# A nanobody against a Malonomonas rubra WYL domain-containing protein

The starting design is a 120-residue nanobody that sits against strands and neighbouring loops of its target, a WYL domain-containing protein from Malonomonas rubra. All structures and binding effects here are a model's predictions, not measurements.

Target sequence: MNFTELISQAGRQRRTVRLTFRGKVDEQQVESAELEPYNTREFGGKVSLFCLDVERCVCLNVDLASIIDAEITNHSFKPRFPVAF

Starting nanobody: QVQLQESGGGLVQPGGSLRLSCAASGLTSDYYAMSWYRQAPGKERELVATTFSSDDKTQYADSVKGRFTISRDNAKNTVSLQMNSLKPEDTAVYYCNLVAFYEGVFEEYWGQGTQVTVSS

Predicted structure:
Amino acid sequence: MNFTELISQAGRQRRTVRLTFRGKVDEQQVESAELEPYNTREFGGKVSLFCLDVERCVCLNVDLASIIDAEITNHSFKPRFPVAF
Amino acid sequence: QVQLQESGGGLVQPGGSLRLSCAASGLTSDYYAMSWYRQAPGKERELVATTFSSDDKTQYADSVKGRFTISRDNAKNTVSLQMNSLKPEDTAVYYCNLVAFYEGVFEEYWGQGTQVTVSS
């Protein structure tokens, strides 16, 4: 599964993504969140997704390597930042 | 380079009020989010309130809803947090946070923090 392309497609279509990913503080904890995806950036060989957690209204940078699963939802979003995939 | 300066912290009795302010210098983006976080000793930093430049929506932590109000002045790139009905559990260092979109890049900035102490 190519999560990068799926997430980019969701952002271009203004659709949220349900991500399942490992937590940054406790890697053994699996987190699930509905996110508004905005862009990816590569730095030092790592690719990070900048997004907004819809329910908590917090901006996140998610390491793409921590993603276990991704699904485009049926929910649209009105961007609060430019979508720049 | 963006710099954030918090002000307005202090010592207050339970039930009292304080107003925090955060001024962003060097901010040139029209697309940003400004937030307040707080961290009590021995605890993880937690989100308190968020506002976005692109709309009027705001978000609050459940523990502060109805007591705290975030507001922004886009002309001055300043966000304020009006804190009413303060409780001892509101004691923490409060940090201003800015996330901004610049020329295809998202950047995050933090202030140095301002102490709020609620004590009898």

Numbering runs sequentially along each chain, with no antibody scheme. The binder's CDR3 covers target Tyr38, Asn39, Arg41, Phe50, Cys59 and the loop around Phe81, which CDR1 also touches. CDR2 reaches from target Cys57 to Arg80, and framework Leu47 rests on target Val58.

Each mutant is built on the current lead, initially this design, and compared with it. Replacements carry forward only when the lead changes.

## p.Tyr32Phe + p.Phe52Met

In CDR1, Tyr32 grazes target Phe81, while Phe52 in CDR2 packs against target Leu52, Cys57, Arg80 and Phe81. These replacements are predicted to undermine the interaction.

The mutant has no reliable pose. Flexible methionine may fill the site less well than a flat ring, though the lost tyrosine hydroxyl could also matter.

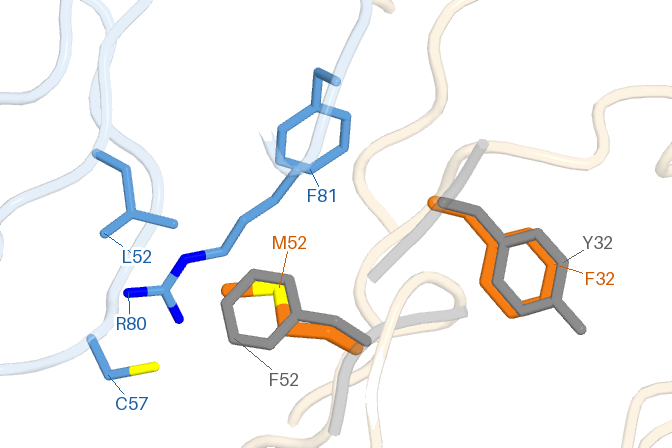
The p.Tyr32Phe + p.Phe52Met sites with target Leu52, Cys57, Arg80 and Phe81, showing old side chains in gray, new ones in orange and target residues in blue. Only one of the repeated predictions is pictured each time, with dashes for its possible hydrogen bonds; the discussion ignores those that don't recur across predictions.

## p.Val99Met + p.Phe101Trp

Within CDR3, Val99 touches target Phe50, Cys59 and Phe81, and Phe101 touches target Pro82 and Ala84. Against the current lead, the mutant is predicted to bind better.

Met99 keeps only Cys59, but Trp101 spans target Tyr38, Asn39, Phe50, Phe81 and Pro82. Binder Val105 gains target Phe43 and Phe50, while binder Phe106 trades Tyr38 and Asn39 for Cys51. The broad indole plausibly suits this aromatic patch, although the two replacements share the credit. This mutant becomes the current lead.

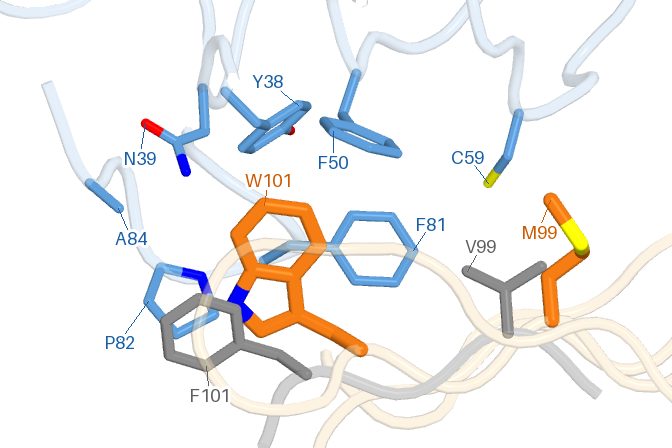
The p.Val99Met + p.Phe101Trp sites with target Tyr38, Asn39, Phe50, Cys59, Phe81 and Pro82.

## p.Met99Leu + p.Phe106Pro

Met99 rests on target Cys59, and Phe106, also in CDR3, on target Phe50, Cys51, Cys59 and Phe81. With both replaced, the binder's hold is expected to loosen greatly.

No dependable pose emerges. Proline removes a central ring and constrains the backbone, probably a greater disturbance than leucine causes.

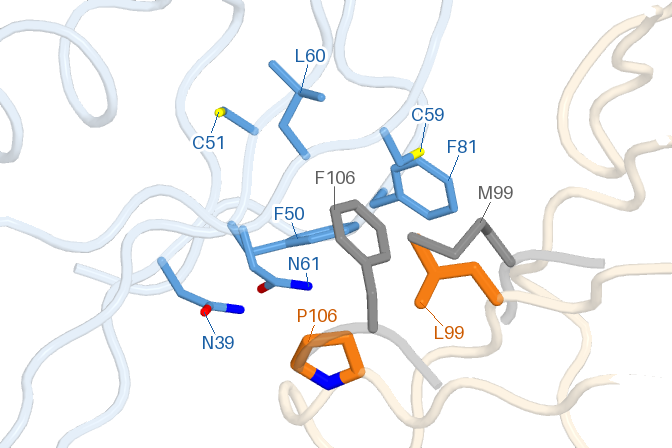
The p.Met99Leu + p.Phe106Pro sites with target Phe50, Cys51, Cys59 and Phe81.

## p.Tyr31Phe + p.Val105Ser

Tyr31 in CDR1 lies on target Phe81 and Pro82, and Val105 on target Arg41, Phe43 and Phe50. Predicted affinity falls sharply.

The model cannot place this mutant with confidence. Small, polar serine seems a poor partner for phenylalanine rings, but the hydroxyl of Tyr31 may also count.

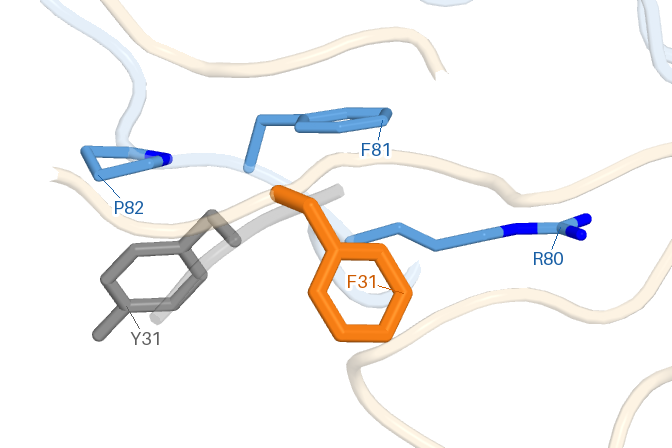
The p.Tyr31Phe site, laid onto the earlier design's pose, with target Arg80, Phe81 and Pro82.

## p.Trp101Tyr + p.Phe106Val

Trp101 and Phe106 both cover target Phe50 and Phe81. In the model, this pair appears highly detrimental to binding.

Tyr101 retains only target Pro82, and Val106 only Phe50. Binder Gly104 loses its backbone hydrogen bond to target Asn39, and Val105 leaves target Arg41 and Phe43. Shrinking both side chains seems to unseat much of CDR3.

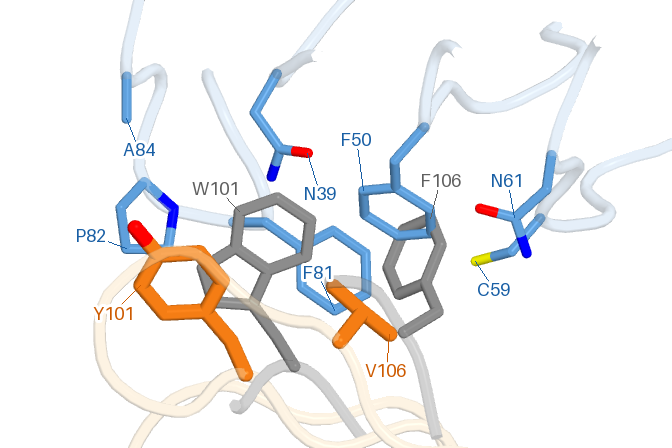
The p.Trp101Tyr + p.Phe106Val sites with target Asn39, Phe50, Cys59, Phe81 and Pro82.

## p.Asp55Tyr + p.Gln59Trp

In CDR2, Asp55 just brushes target Arg80, while Gln59 touches target Cys57 and hydrogen-bonds to the backbone of target Glu55. With these replacements, the complex is predicted to form much more readily.

Tyr55 packs on target Lys78 and Arg80, and Trp59 on target Arg56 and Cys57. Binder Asp56 gains a salt bridge to Lys78, and Leu47 reaches Cys57. Aromatic faces suit long basic side chains, which may outweigh the lost hydrogen bonds from Gln59 and from binder Ser54 to the Arg80 backbone. Both replacements carry forward in the new current lead.

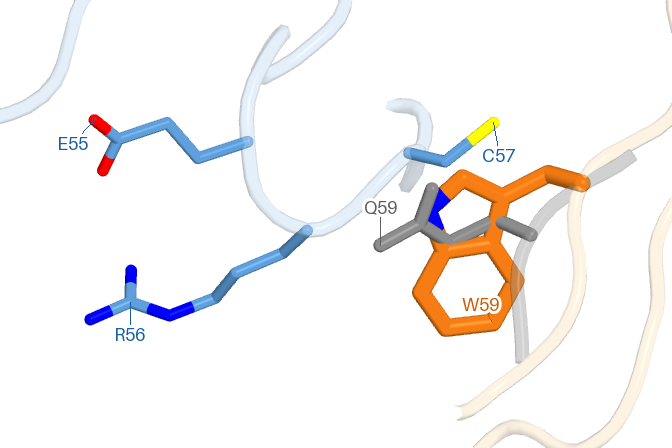
The p.Gln59Trp site with target Glu55, Arg56 and Cys57.

## p.Tyr55Asn + p.Gly104Asn

Tyr55 lies along target Lys78 and Arg80, and the backbone of Gly104 in CDR3 bonds to target Asn39. Owing to these replacements, the modelled interaction weakens.

Asn104 keeps that bond and adds target Ala84, but Asn55 hardly reaches Arg80. Binder Ser54 recovers its bond to Arg80, while the Asp56 salt bridge disappears. The cost therefore probably lies in CDR2.

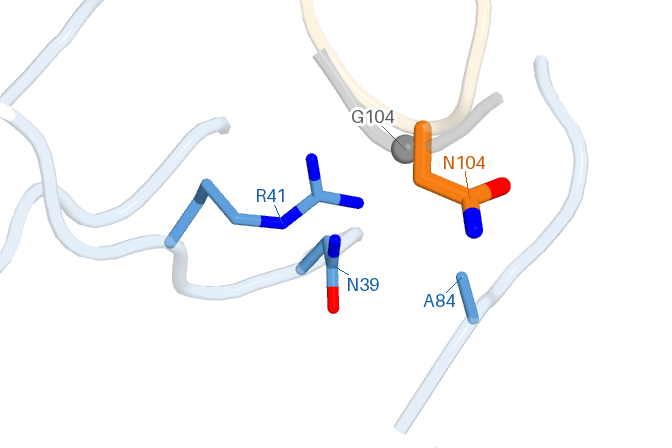
The p.Gly104Asn site with target Asn39, Arg41 and Ala84.

## p.Ala33Glu + p.Tyr55Trp

Ala33 in CDR1 skims target Phe81, and Tyr55 covers target Lys78 and Arg80. The computed binding is far worse than the current lead's.

Glu33 meets target Cys59, and Trp55 keeps only Arg80. The salt bridge goes, Trp101 leaves target Asn39, and framework Glu44 reaches target Val25. The binder seems to shift, perhaps to accommodate a charge in nonpolar surroundings or the larger ring.

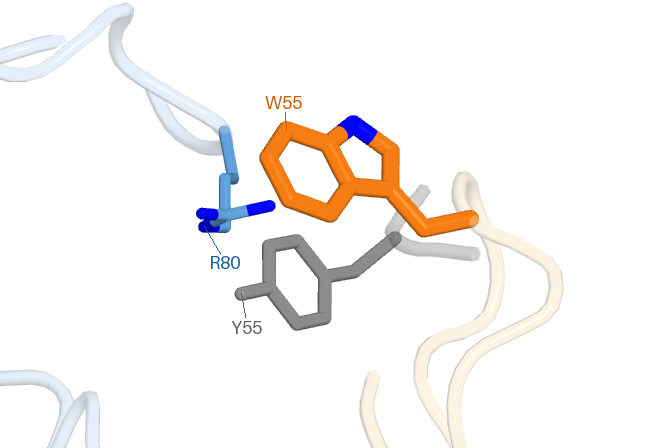
The p.Tyr55Trp site with target Arg80, with the old binder laid onto the new pose.

## p.Tyr31Val + p.Ser54Val

Tyr31 contacts target Phe81 and Pro82, whereas Ser54 in CDR2 only grazes target Pro79 and Arg80. With valine at both sites, the predicted grip is much looser.

No trustworthy pose results. Valine may be too short to replace the ring at 31, or may crowd the loop at 54.

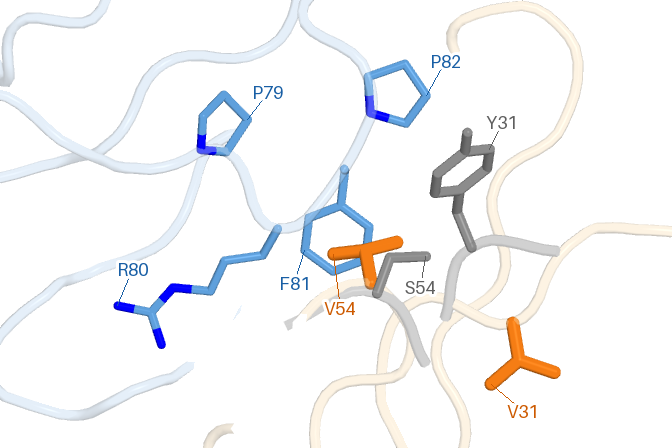
The p.Tyr31Val + p.Ser54Val sites, laid onto the earlier design's pose, with target Pro79, Arg80, Phe81 and Pro82.

## p.Tyr55Asn + p.Phe106Ile

Tyr55 rests on target Lys78 and Arg80, and Phe106 on target Phe50, Cys51, Cys59 and Phe81. Computed affinity drops steeply.

Asn55 makes only glancing contact, and the salt bridge is again absent. Ile106 misses both cysteines, while Trp101 loses target Tyr38 and Asn39. The earlier Asn55 mutant suffers less, suggesting that isoleucine adds its own penalty.

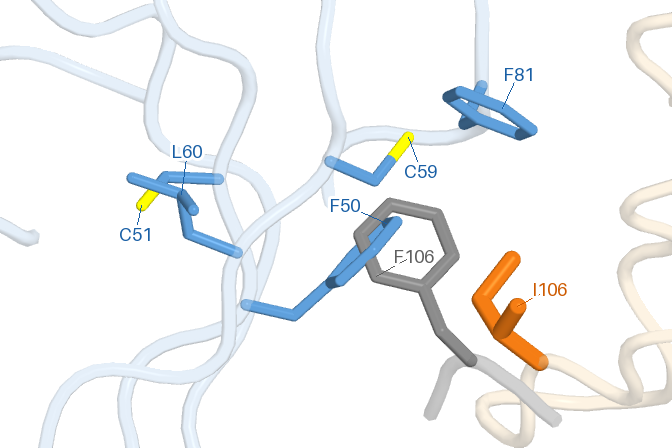
The p.Phe106Ile site with target Phe50, Cys51, Cys59 and Phe81.

## p.Trp101Arg + p.Gly104Asn

Trp101 spans the patch from target Tyr38 to Pro82, and Gly104 bonds to target Asn39. The pair looks very damaging to predicted binding.

Arg101 hydrogen-bonds to Asn39 and the Pro82 backbone, and Asn104 preserves its backbone bond. However, the tryptophan's packing is gone, as is binder Glu103's backbone bond to target Arg41. Polar contacts apparently cannot substitute for covering these rings.

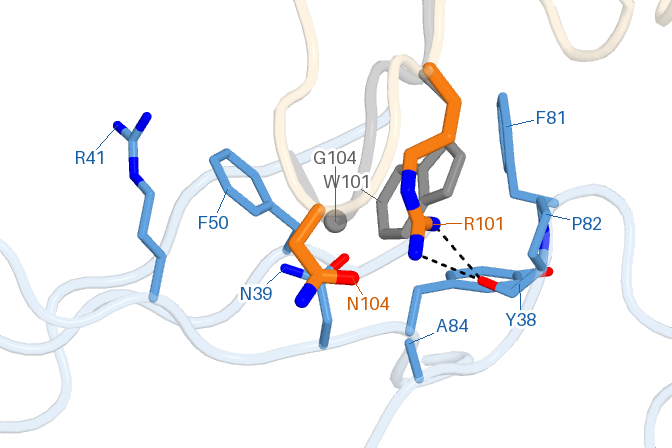
The p.Trp101Arg + p.Gly104Asn sites with target Tyr38, Asn39, Phe50, Phe81 and Pro82.

## p.Phe52Ala + p.Ser54Gly

Phe52 sits among target Leu52, Cys57, Arg80 and Phe81, with Ser54 at the edge of target Pro79 and Arg80. After this change, the complex is expected to form far less readily.

Neither new residue holds a steady contact, and binder Tyr55 and Asp56 both lose target Lys78. Removing the ring probably leaves a gap, and glycine may slacken CDR2.

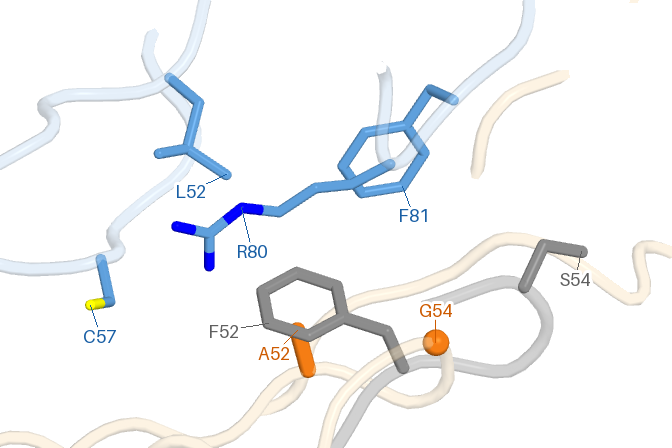
The p.Phe52Ala + p.Ser54Gly sites with target Leu52, Cys57, Arg80 and Phe81.

## p.Tyr55Phe + p.Gly104Phe

Tyr55 packs against target Lys78 and Arg80, and Gly104 meets target Asn39 through its backbone. These replacements severely undermine the predicted interaction.

The pose is uncertain. Position 104 can keep its backbone bond as asparagine, but a phenyl ring may be too bulky there. The missing hydroxyl at 55 could contribute too.

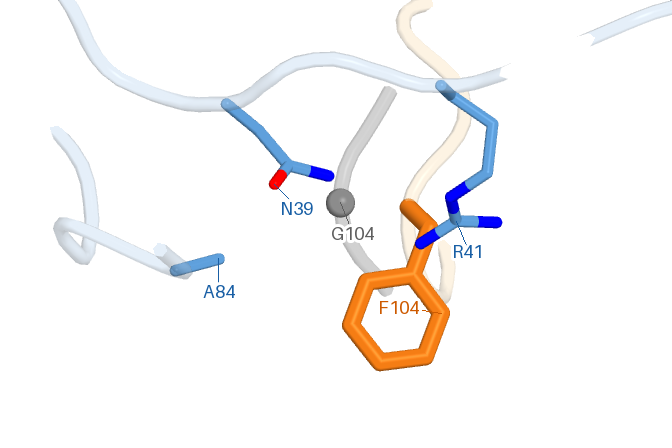
The p.Gly104Phe site, laid onto the earlier design's pose, with target Asn39, Arg41 and Ala84.

## p.Tyr32Lys + p.Tyr55Arg

Tyr32 brushes target Phe81, while Tyr55 faces target Lys78 and Arg80. Relative to the current lead, modelled binding is much worse.

No convincing pose is found. Arg55 would bring positive charge to an already basic loop, so repulsion is plausible, and Lys32 adds further charge.

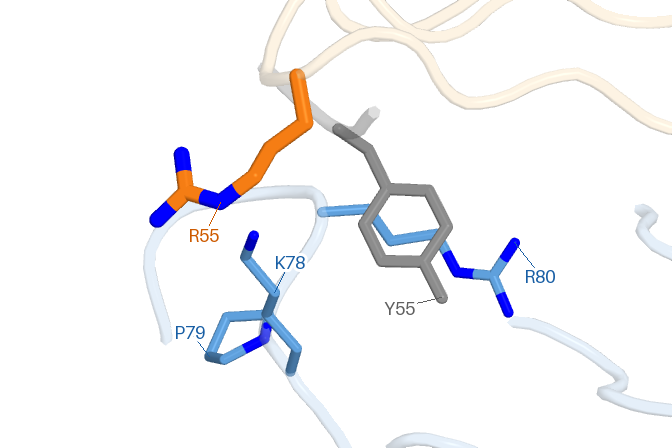
The p.Tyr55Arg site, laid onto the earlier design's pose, with target Lys78, Pro79 and Arg80.

## p.Tyr32Gly + p.Tyr55Leu

Again the old residues are Tyr32, near target Phe81, and Tyr55, against target Lys78 and Arg80. With these replacements present, the hold is predicted to slacken greatly.

This mutant also lacks a reliable pose. Leucine offers the basic loop no aromatic face. Tyr32 may support the shape of CDR1, although its slight target contact explains little.

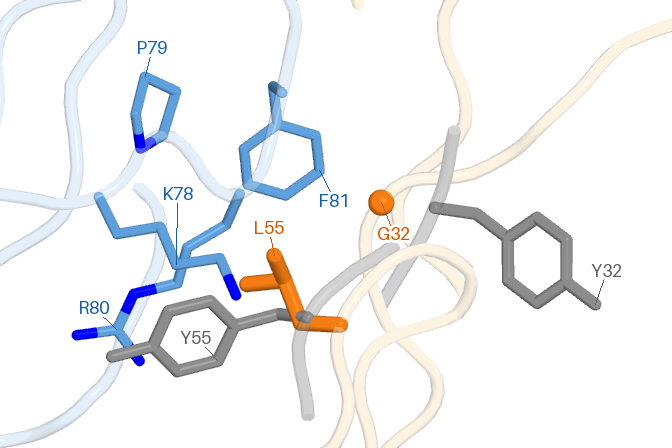
The p.Tyr32Gly + p.Tyr55Leu sites, laid onto the earlier design's pose, with target Lys78, Arg80 and Phe81.

## p.Trp101Tyr + p.Phe106Ser

Trp101 and Phe106 share target Phe50 and Phe81, with Phe106 also reaching Cys51 and Cys59. Expected affinity decreases markedly.

Tyr101 keeps target Phe50, Phe81 and Pro82 and hydrogen-bonds to Asn39. Ser106 touches Phe50 and bonds to target Asn61, but leaves the cysteines and Phe81. Once more, new hydrogen bonds seem not to repay lost packing.

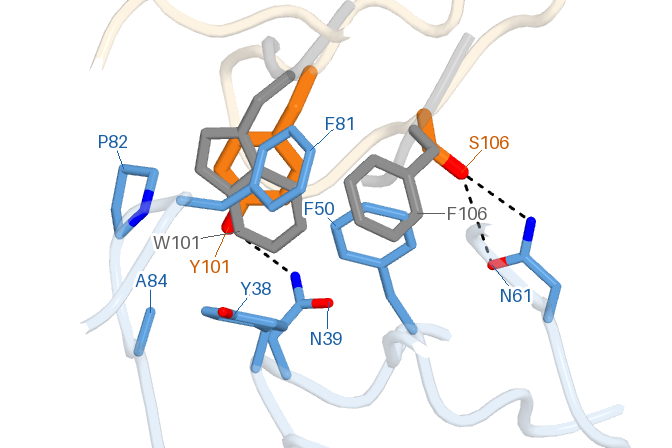
The p.Trp101Tyr + p.Phe106Ser sites with target Asn39, Phe50, Asn61, Phe81 and Pro82.

## p.Ala33Tyr + p.Val105Tyr

Ala33 lies just within reach of target Phe81, and Val105 fits against target Arg41, Phe43 and Phe50. The two tyrosines appear strongly detrimental in the prediction.

The model settles on no clear pose. Both sites may lack room for a large ring, though either could be responsible.

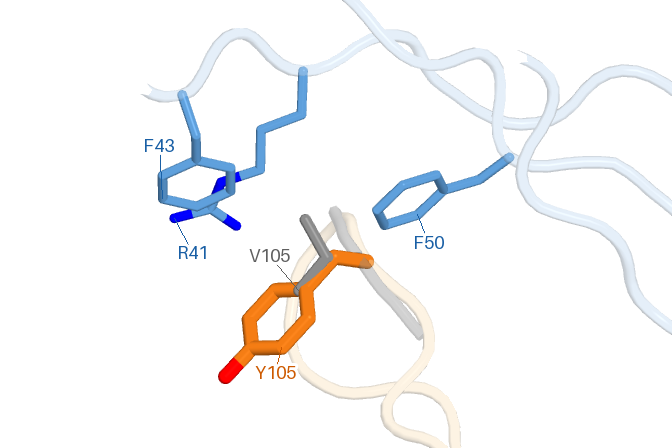
The p.Val105Tyr site with target Arg41, Phe43 and Phe50.

## p.Tyr55Val + p.Phe106Trp

Tyr55 covers target Lys78 and Arg80, and Phe106 contacts target Phe50, Cys51, Cys59 and Phe81. If the binder takes both replacements, the modelled complex forms far less readily.

Both new residues retain those partners, so their own contacts do not explain the drop. Binder Asp56 loses its salt bridge, however, and binder Lys57 approaches target Arg80, suggesting a less favorable arrangement of charges.

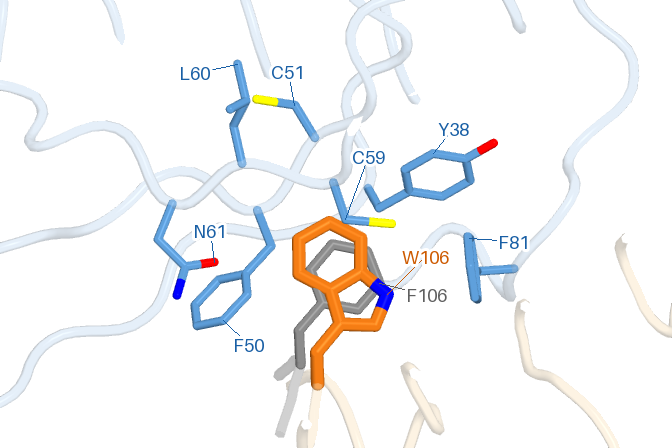
The p.Phe106Trp site with target Phe50, Cys51, Cys59 and Phe81.

## The best design

The best design carries p.Asp55Tyr + p.Gln59Trp + p.Val99Met + p.Phe101Trp. It is predicted to bind far better than the starting nanobody, with a confidently modelled interface.

Final nanobody: QVQLQESGGGLVQPGGSLRLSCAASGLTSDYYAMSWYRQAPGKERELVATTFSSYDKTWYADSVKGRFTISRDNAKNTVSLQMNSLKPEDTAVYYCNLMAWYEGVFEEYWGQGTQVTVSS

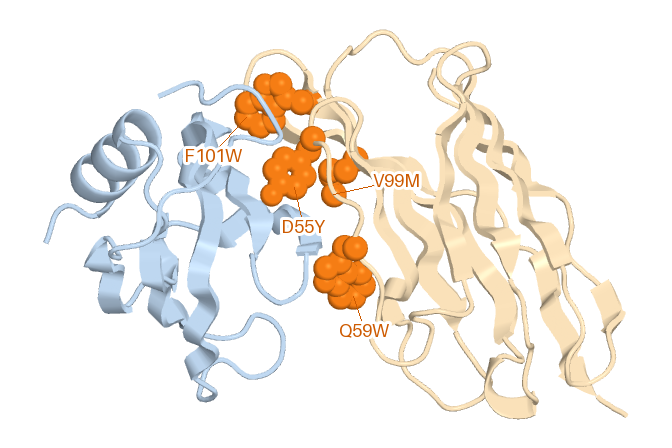
The whole final complex, with the target pale blue, the binder pale orange and side chains that differ from the start as orange spheres.

## What this target wants

The predictions favor aromatic cover over target Phe50 and Phe81 and their neighbours, supplied by binder Trp101, Phe106, Phe52 and Tyr31. They also favor compact, nonpolar Val105 against target Phe43, Met99 on target Cys59, and backbone hydrogen bonds from binder Glu103 and Gly104 to target Arg41 and Asn39.

On the target's basic loops, the preferred arrangement is binder Tyr55 along Lys78 and Arg80, acidic Asp56 paired with Lys78, and Trp59 against Arg56 and Cys57. Every Tyr55 replacement that yields a pose loses that salt bridge.

The predictions disfavor shrinking the central rings, trading their packing for hydrogen bonds, bringing positive charge near target Arg80, replacing binder Tyr32, and adding large rings at binder positions 33, 104 or 105. Since every mutant changes two residues, these single-position preferences remain inferences.